The surface that this nanobody covers on the extradiol ring-cleavage dioxygenase LigAB LigA subunit domain-containing protein from Alteromonadales combines helices bearing nonpolar side chains and lysines with a loop carrying glutamates. All structures and outcomes described here are computational predictions, and none has been tested experimentally.

The target sequence is: MQKWEDMTLPKKLDENPQYVEALRSFLKAERKKMGGTKAMYLALYGVEPEEKEEKRLINLLNRGALSGEFIGLCIDKLGLANRTLGEAFNIHQS

The starting binder sequence is: EVQLVESGGGLVQPGGSLRLSCAASGFISSIRAMGWFRQAPGQEREFVALIFSRRGSTDYEDSAKGRFTISRDNAKNTVYLQMNSLKPEDTGVYFCAAMADNSRLGRIVDYWGQGTQVTVSS

A model of the two together, with the target as the first chain:
Amino acid sequence: MQKWEDMTLPKKLDENPQYVEALRSFLKAERKKMGGTKAMYLALYGVEPEEKEEKRLINLLNRGALSGEFIGLCIDKLGLANRTLGEAFNIHQS
Amino acid sequence: EVQLVESGGGLVQPGGSLRLSCAASGFISSIRAMGWFRQAPGQEREFVALIFSRRGSTDYEDSAKGRFTISRDNAKNTVYLQMNSLKPEDTGVYFCAAMADNSRLGRIVDYWGQGTQVTVSS
Repeated sequence: MQKWEDMTLPKKLDENPQYVEALRSFLKAERKKMGGTKAMYLALYGVEPEEKEEKRLINLLNRGALSGEFIGLCIDKLGLANRTLGEAFNIHQS
Repeated sequence: EVQLVESGGGLVQPGGSLRLSCAASGFISSIRAMGWFRQAPGQEREFVALIFSRRGSTDYEDSAKGRFTISRDNAKNTVYLQMNSLKPEDTGVYFCAAMADNSRLGRIVDYWGQGTQVTVSS
């Protein structure tokens, strides 16, 4: 029998929806500054979106999975490299 | 490699109109969207309007809807912003902006014009 505190990882992790929701808000604020979803799509993918593609990006930001690959693309293409992770996740050290 | 030259700014009374122009030159085949941002003193540049090259789609910031119209003349490589029902809150420097394909600059707007002053005051 393994000891929980010394010998094993936790069997269950708590869900923390606040982190992804903060990231959505951060990216939506950046979308607004740049001129909306079509401008964001053009910056990310290099082409003007069709209506269905625009809608898919909207849905991704509202409720989709924000993968590390997508976050990296946003940082690279939207000029966010000098923004901090704390700012993006609304985490402030005191 | 792309140059943007604005014109048409000036002083106008509230309720008045102005038409801004932005002529693009250089490697214009790379341009995917053109439009306008504005900057009031001490503020960040704010989005105003965009027109997309391929389909002519347009986007406006909320306060501009119904008052401003963005359009283009492809023969002249020129984008216009017709500004009607102007308010003191519209005062600022208006910058032409261009978004190009294949940018590696890490930002959304690849080219900026020099800016043209719009002042709405009685």

Numbering is sequential along each chain and follows no antibody scheme. Each mutant is built on the running best, initially the starting design.

Arg54Lys alters a CDR2 residue that only grazes target Glu48. In the prediction, it appears inconsequential for binding. Lysine keeps both the positive charge and the marginal contact, which may explain the similarity, and Arg54 stays.

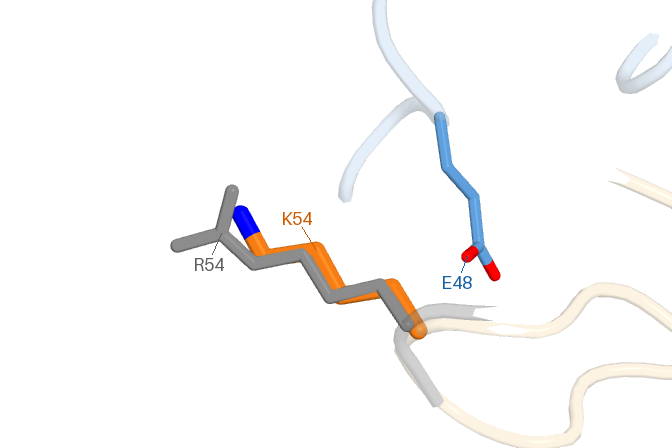
Arg54Lys beside target Glu48, with the old side chain in gray, the new one in orange and the target residue in blue. These views use one predicted model apiece and draw its polar contacts as dashes; a bond that most other predictions lack is treated as absent in the text.

Arg55Ser replaces a CDR2 arginine that lies against target Glu48 and Glu50, forms salt bridges with both, and hydrogen-bonds to the backbone of target Pro49. The substitution is a large predicted gain for binding and is carried forward. Serine keeps the position's backbone hydrogen bond to Glu48 and adds one from its side chain. Binder Arg54 takes over the Glu48 salt bridge and the Pro49 bond, binder Ser57 switches from Glu48 to target Lys38, and binder Asp59 loses its salt bridge with that lysine. A compact polar side chain seems to fit this loop better than a long charged one.

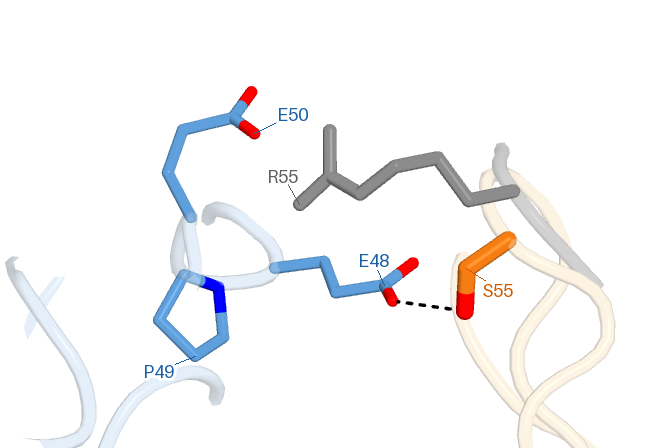
Arg55Ser with target Glu48, Pro49 and Glu50.

Phe52Ile changes the CDR2 ring that rests against target Lys38, Ala39, Leu42 and Glu48. When introduced into this binder, it is predicted to impair binding severely, so Phe52 stays. The mutant cannot be placed confidently on the target; plausibly, a smaller branched side chain cannot cover the same surface as the ring.

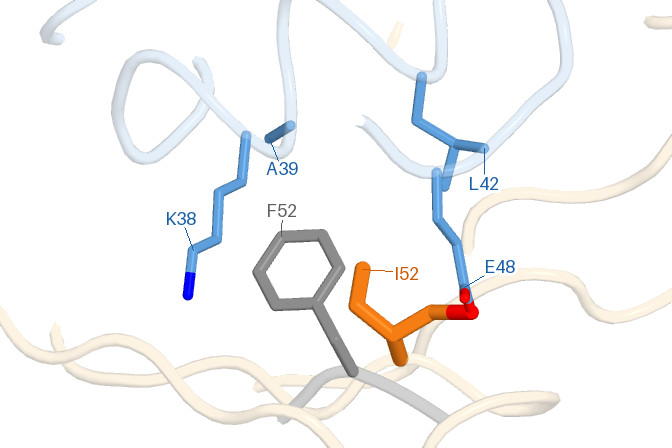
Phe52Ile with target Lys38, Ala39, Leu42 and Glu48.

Ser55Tyr replaces the serine that hydrogen-bonds to target Glu48 through both backbone and side chain. The modelled binder underperforms the running best, and serine is retained. Tyrosine keeps the backbone bond and leans on target Glu48 and Glu50, but the side-chain bond disappears, as do binder Arg54's salt bridges to both glutamates and its bond to target Pro49. The bulky ring probably disturbs this polar network more than modest gains elsewhere can offset.

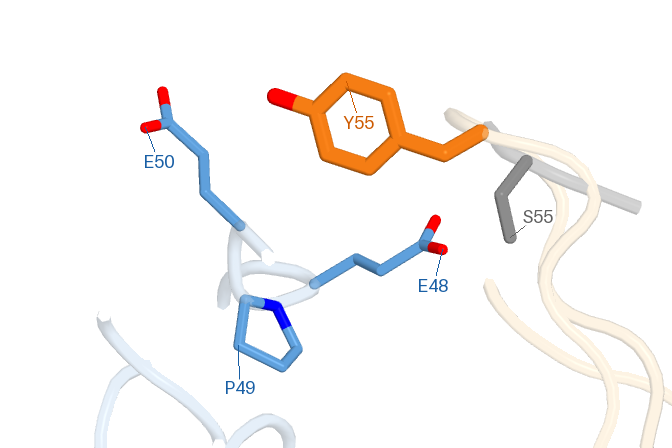
Ser55Tyr with target Glu48, Pro49 and Glu50.

Asp101Leu changes a CDR3 residue in faint contact with target Gly46. It appears strongly detrimental to predicted binding and is discarded. No reliable binding geometry emerges, so contacts cannot explain the loss.

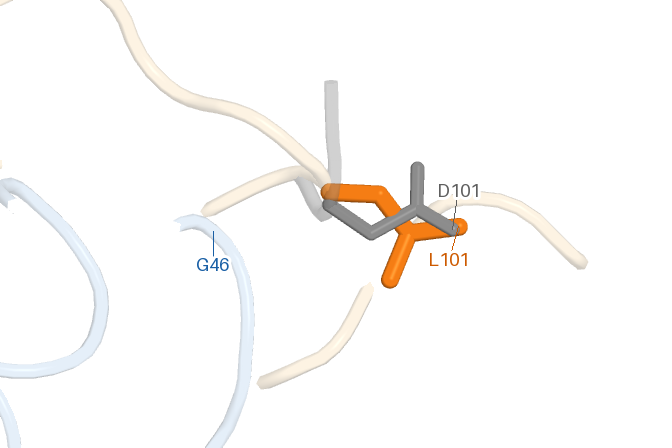
Asp101Leu near target Gly46, with the mutant laid onto the earlier design's pose.

Asp101Pro replaces the same aspartate at the edge of target Gly46. It is a computed gain for binding and joins the running best. Proline settles against target Leu42 and Gly46, and binder Asp59 regains its salt bridge with target Lys38. Since leucine also removes the charge, the benefit more likely reflects proline's compact shape or its restraint of the backbone.

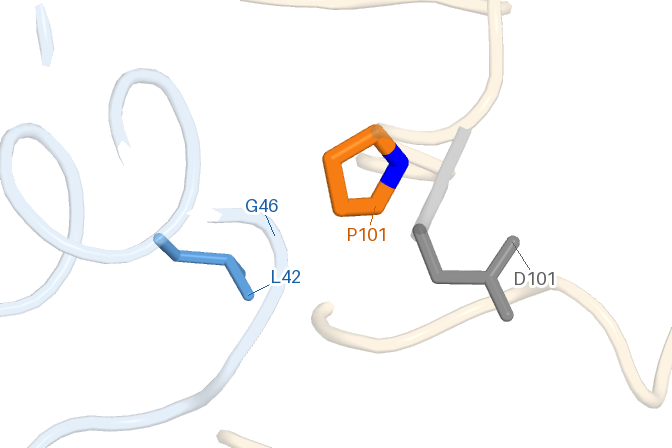
Asp101Pro with target Leu42 and Gly46, the old binder laid onto the new pose.

Ser55Lys exchanges the serine bonded to target Glu48 for a long cationic residue. In this binder, it impairs predicted binding and is not kept. Lysine retains the backbone bond, lies along Glu48 and forms a salt bridge with target Glu50. However, binder Arg54 no longer packs against Glu48, and binder Ser57 turns from target Lys38 to Glu48. The new charge pair apparently does not make up for serine's close fit.

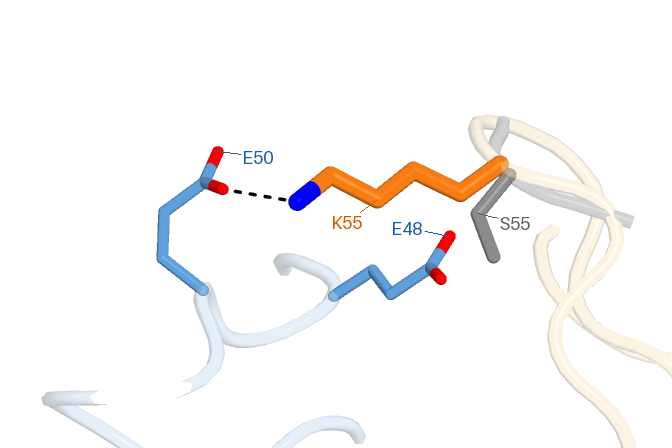
Ser55Lys with target Glu48 and Glu50.

Ser55Arg restores the starting residue in place of the serine and its two hydrogen bonds to target Glu48. This mutant is predicted to underperform the running best, so Ser55 remains. Arginine recovers its salt bridges with target Glu48 and Glu50 and its bond to target Pro49, but lacks the backbone bond to Glu48, and binder Ser57 again leaves target Lys38. Together with tyrosine and lysine, it suggests that small size matters more here than complementary charge.

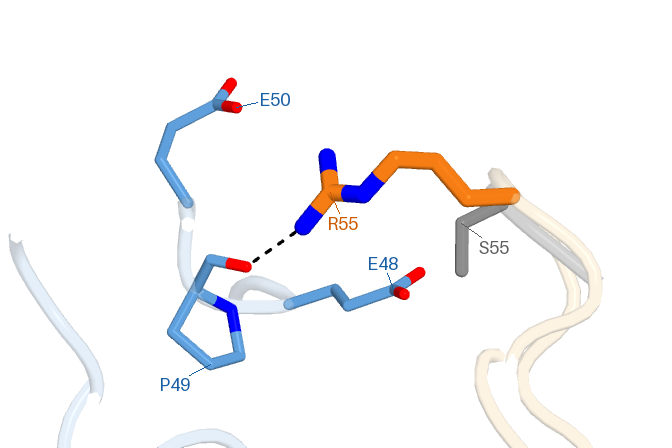
Ser55Arg with target Glu48, Pro49 and Glu50.

Asp110Phe alters a CDR3 residue with no persistent target contact. In the model it appears highly beneficial to binding, and it is carried forward. The new ring meets target Met34, where binder Phe37 replaces binder Phe47 as the framework partner. Binder Ser53 and Gly106 gain backbone hydrogen bonds to target Glu48 and Lys77, respectively, while binder Met99 loses target Ala43 and binder Pro101 loses target Leu42. Aromatic rings pack well against methionine, so covering this nonpolar side chain is a likely source of the gain.

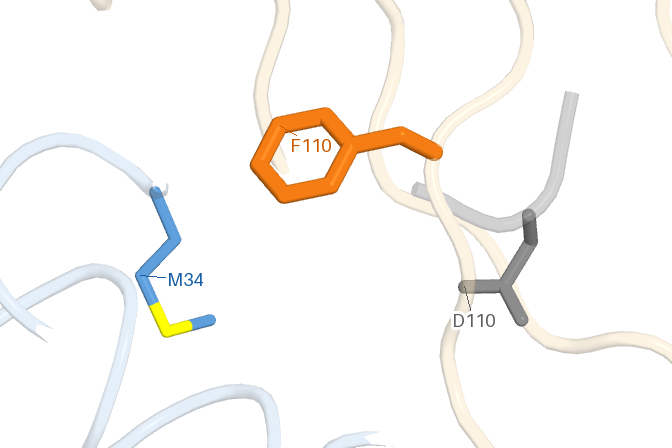
Asp110Phe with target Met34.

Ser53Thr adds a methyl group to a CDR2 residue that makes a backbone hydrogen bond to target Glu48. The substitution is computed to be binding-neutral and is not adopted. Threonine merely brushes Glu48, suggesting that this particular bond is dispensable.

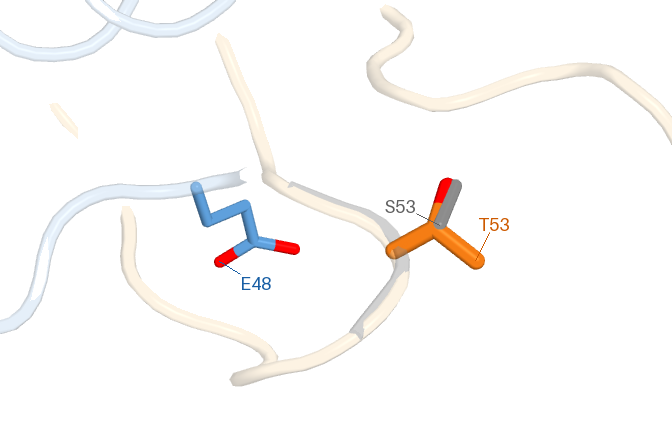
Ser53Thr with target Glu48.

Ile108Asp replaces a CDR3 side chain that, in the running best, sits against target Leu42 and Gly46. Once introduced, it weakens modelled binding, and isoleucine stays. Aspartate only skims target Leu42, Ala43 and Lys77. A short charged group probably suits this nonpolar patch poorly, even though binder Arg32 gains a bond to the backbone of Gly46 and binder Arg107 reaches target Gly79.

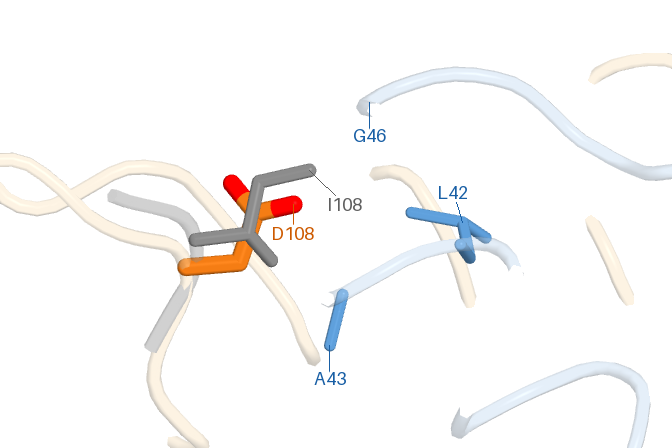
Ile108Asp with target Leu42, Ala43 and Gly46.

Ser57Glu changes the CDR2 serine that hydrogen-bonds to target Lys38. The binder is expected to perform like the running best, which stands. Glutamate forms a salt bridge with the same lysine, apparently trading one polar interaction for another of similar worth.

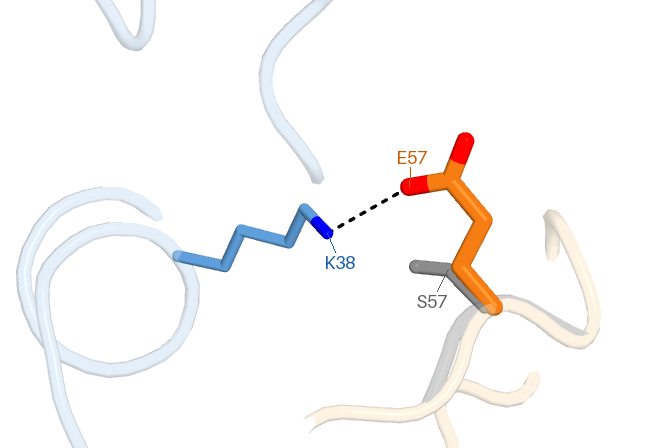
Ser57Glu with target Lys38.

Phe52Tyr adds a hydroxyl to the ring that contacts target Lys38, Ala39, Leu42 and Glu48. It appears inconsequential for predicted binding, and phenylalanine is kept. Tyrosine preserves these contacts and hydrogen-bonds to the backbone of Ala39, which suggests that the shared ring does most of the work.

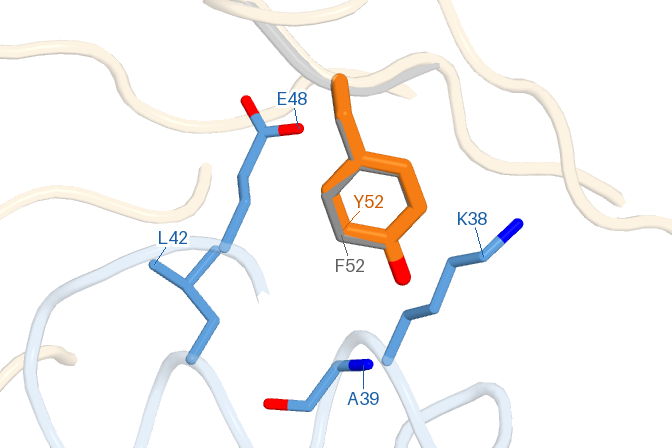
Phe52Tyr with target Lys38, Ala39, Leu42 and Glu48.

Asp59Glu lengthens the CDR2 side chain that forms a salt bridge with target Lys38. It is binding-neutral in the model and is set aside. Glutamate loses the bridge and approaches the like-charged target Glu54, while binder Ser53 loses its backbone bond to target Glu48. These contacts do not explain why no penalty follows.

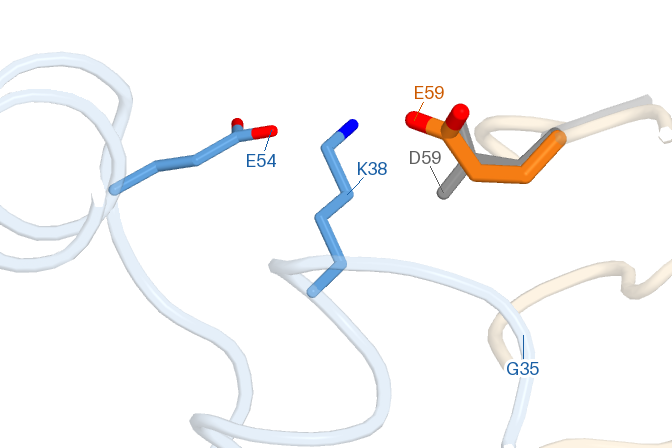
Asp59Glu with target Gly35, Lys38 and Glu54.

Ile28Thr alters a CDR1 residue that makes no stable contact with the target. In this binder, it has no appreciable effect on predicted binding and is not retained. Threonine likewise has no steady partner, consistent with a position outside the interface, although binder Arg32 gains a bond to the backbone of target Gly46.

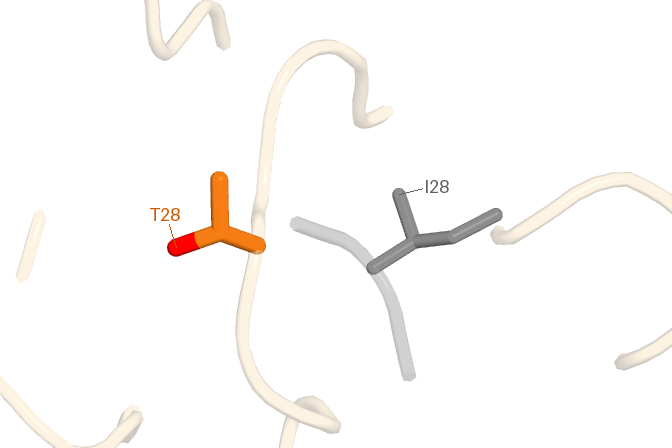
Ile28Thr, with the old binder laid onto the new pose and no target residue near enough to be drawn.

Phe52Asn puts a small amide in place of the ring lying across target Lys38, Ala39, Leu42 and Glu48. The modelled binder falls far short of the running best, and the substitution is dropped. Asparagine keeps only the Glu48 contact, and binder Ser53 and Arg54 lose their backbone bonds to that glutamate. With isoleucine also unfavorable and tyrosine tolerated, an aromatic ring seems necessary to cover the helix and may help position CDR2.

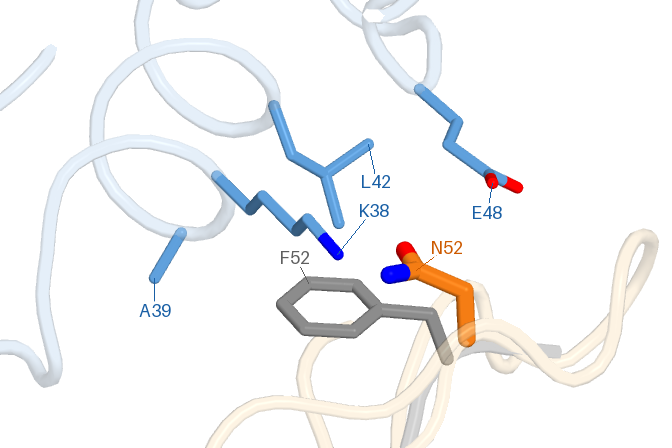
Phe52Asn with target Lys38, Ala39, Leu42 and Glu48.

The best design overall is Arg55Ser/Asp101Pro/Asp110Phe, which has a confidently modelled interface and is predicted to bind far better than the start. Its sequence is: EVQLVESGGGLVQPGGSLRLSCAASGFISSIRAMGWFRQAPGQEREFVALIFSRSGSTDYEDSAKGRFTISRDNAKNTVYLQMNSLKPEDTGVYFCAAMAPNSRLGRIVFYWGQGTQVTVSS

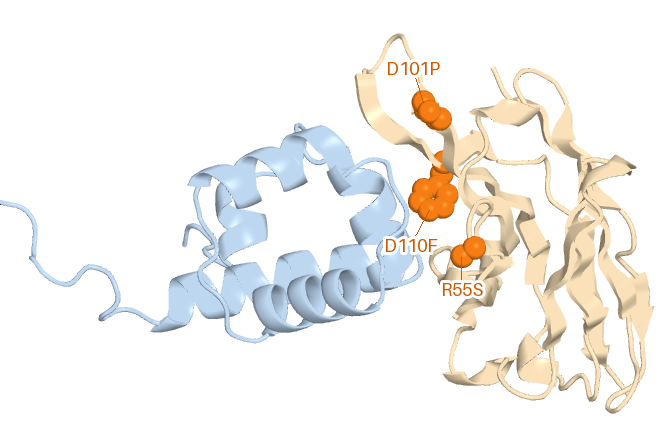
The final complex, with the target in pale blue, the binder in pale orange and the Arg55Ser/Asp101Pro/Asp110Phe side chains as orange spheres.

Against this target, the predictions favor nonpolar cover of the helical surface together with a close polar fit to the acidic loop. The cover comes from an aromatic ring at binder position 52 over target Lys38, Ala39 and Leu42, phenylalanine at 110 against target Met34, isoleucine at 108 against target Leu42 and Gly46, and proline at 101 beside that glycine. At the loop, serine is preferred at binder position 55, where it and the CDR2 backbone hydrogen-bond to target Glu48. Binder positions 28, 53, 54, 57 and 59 tolerate the substitutions tried without benefiting from them. The predictions disfavor losing the ring at binder position 52, long or bulky side chains at 55 even when they add salt bridges, leucine at 101, and aspartate at 108 or 110.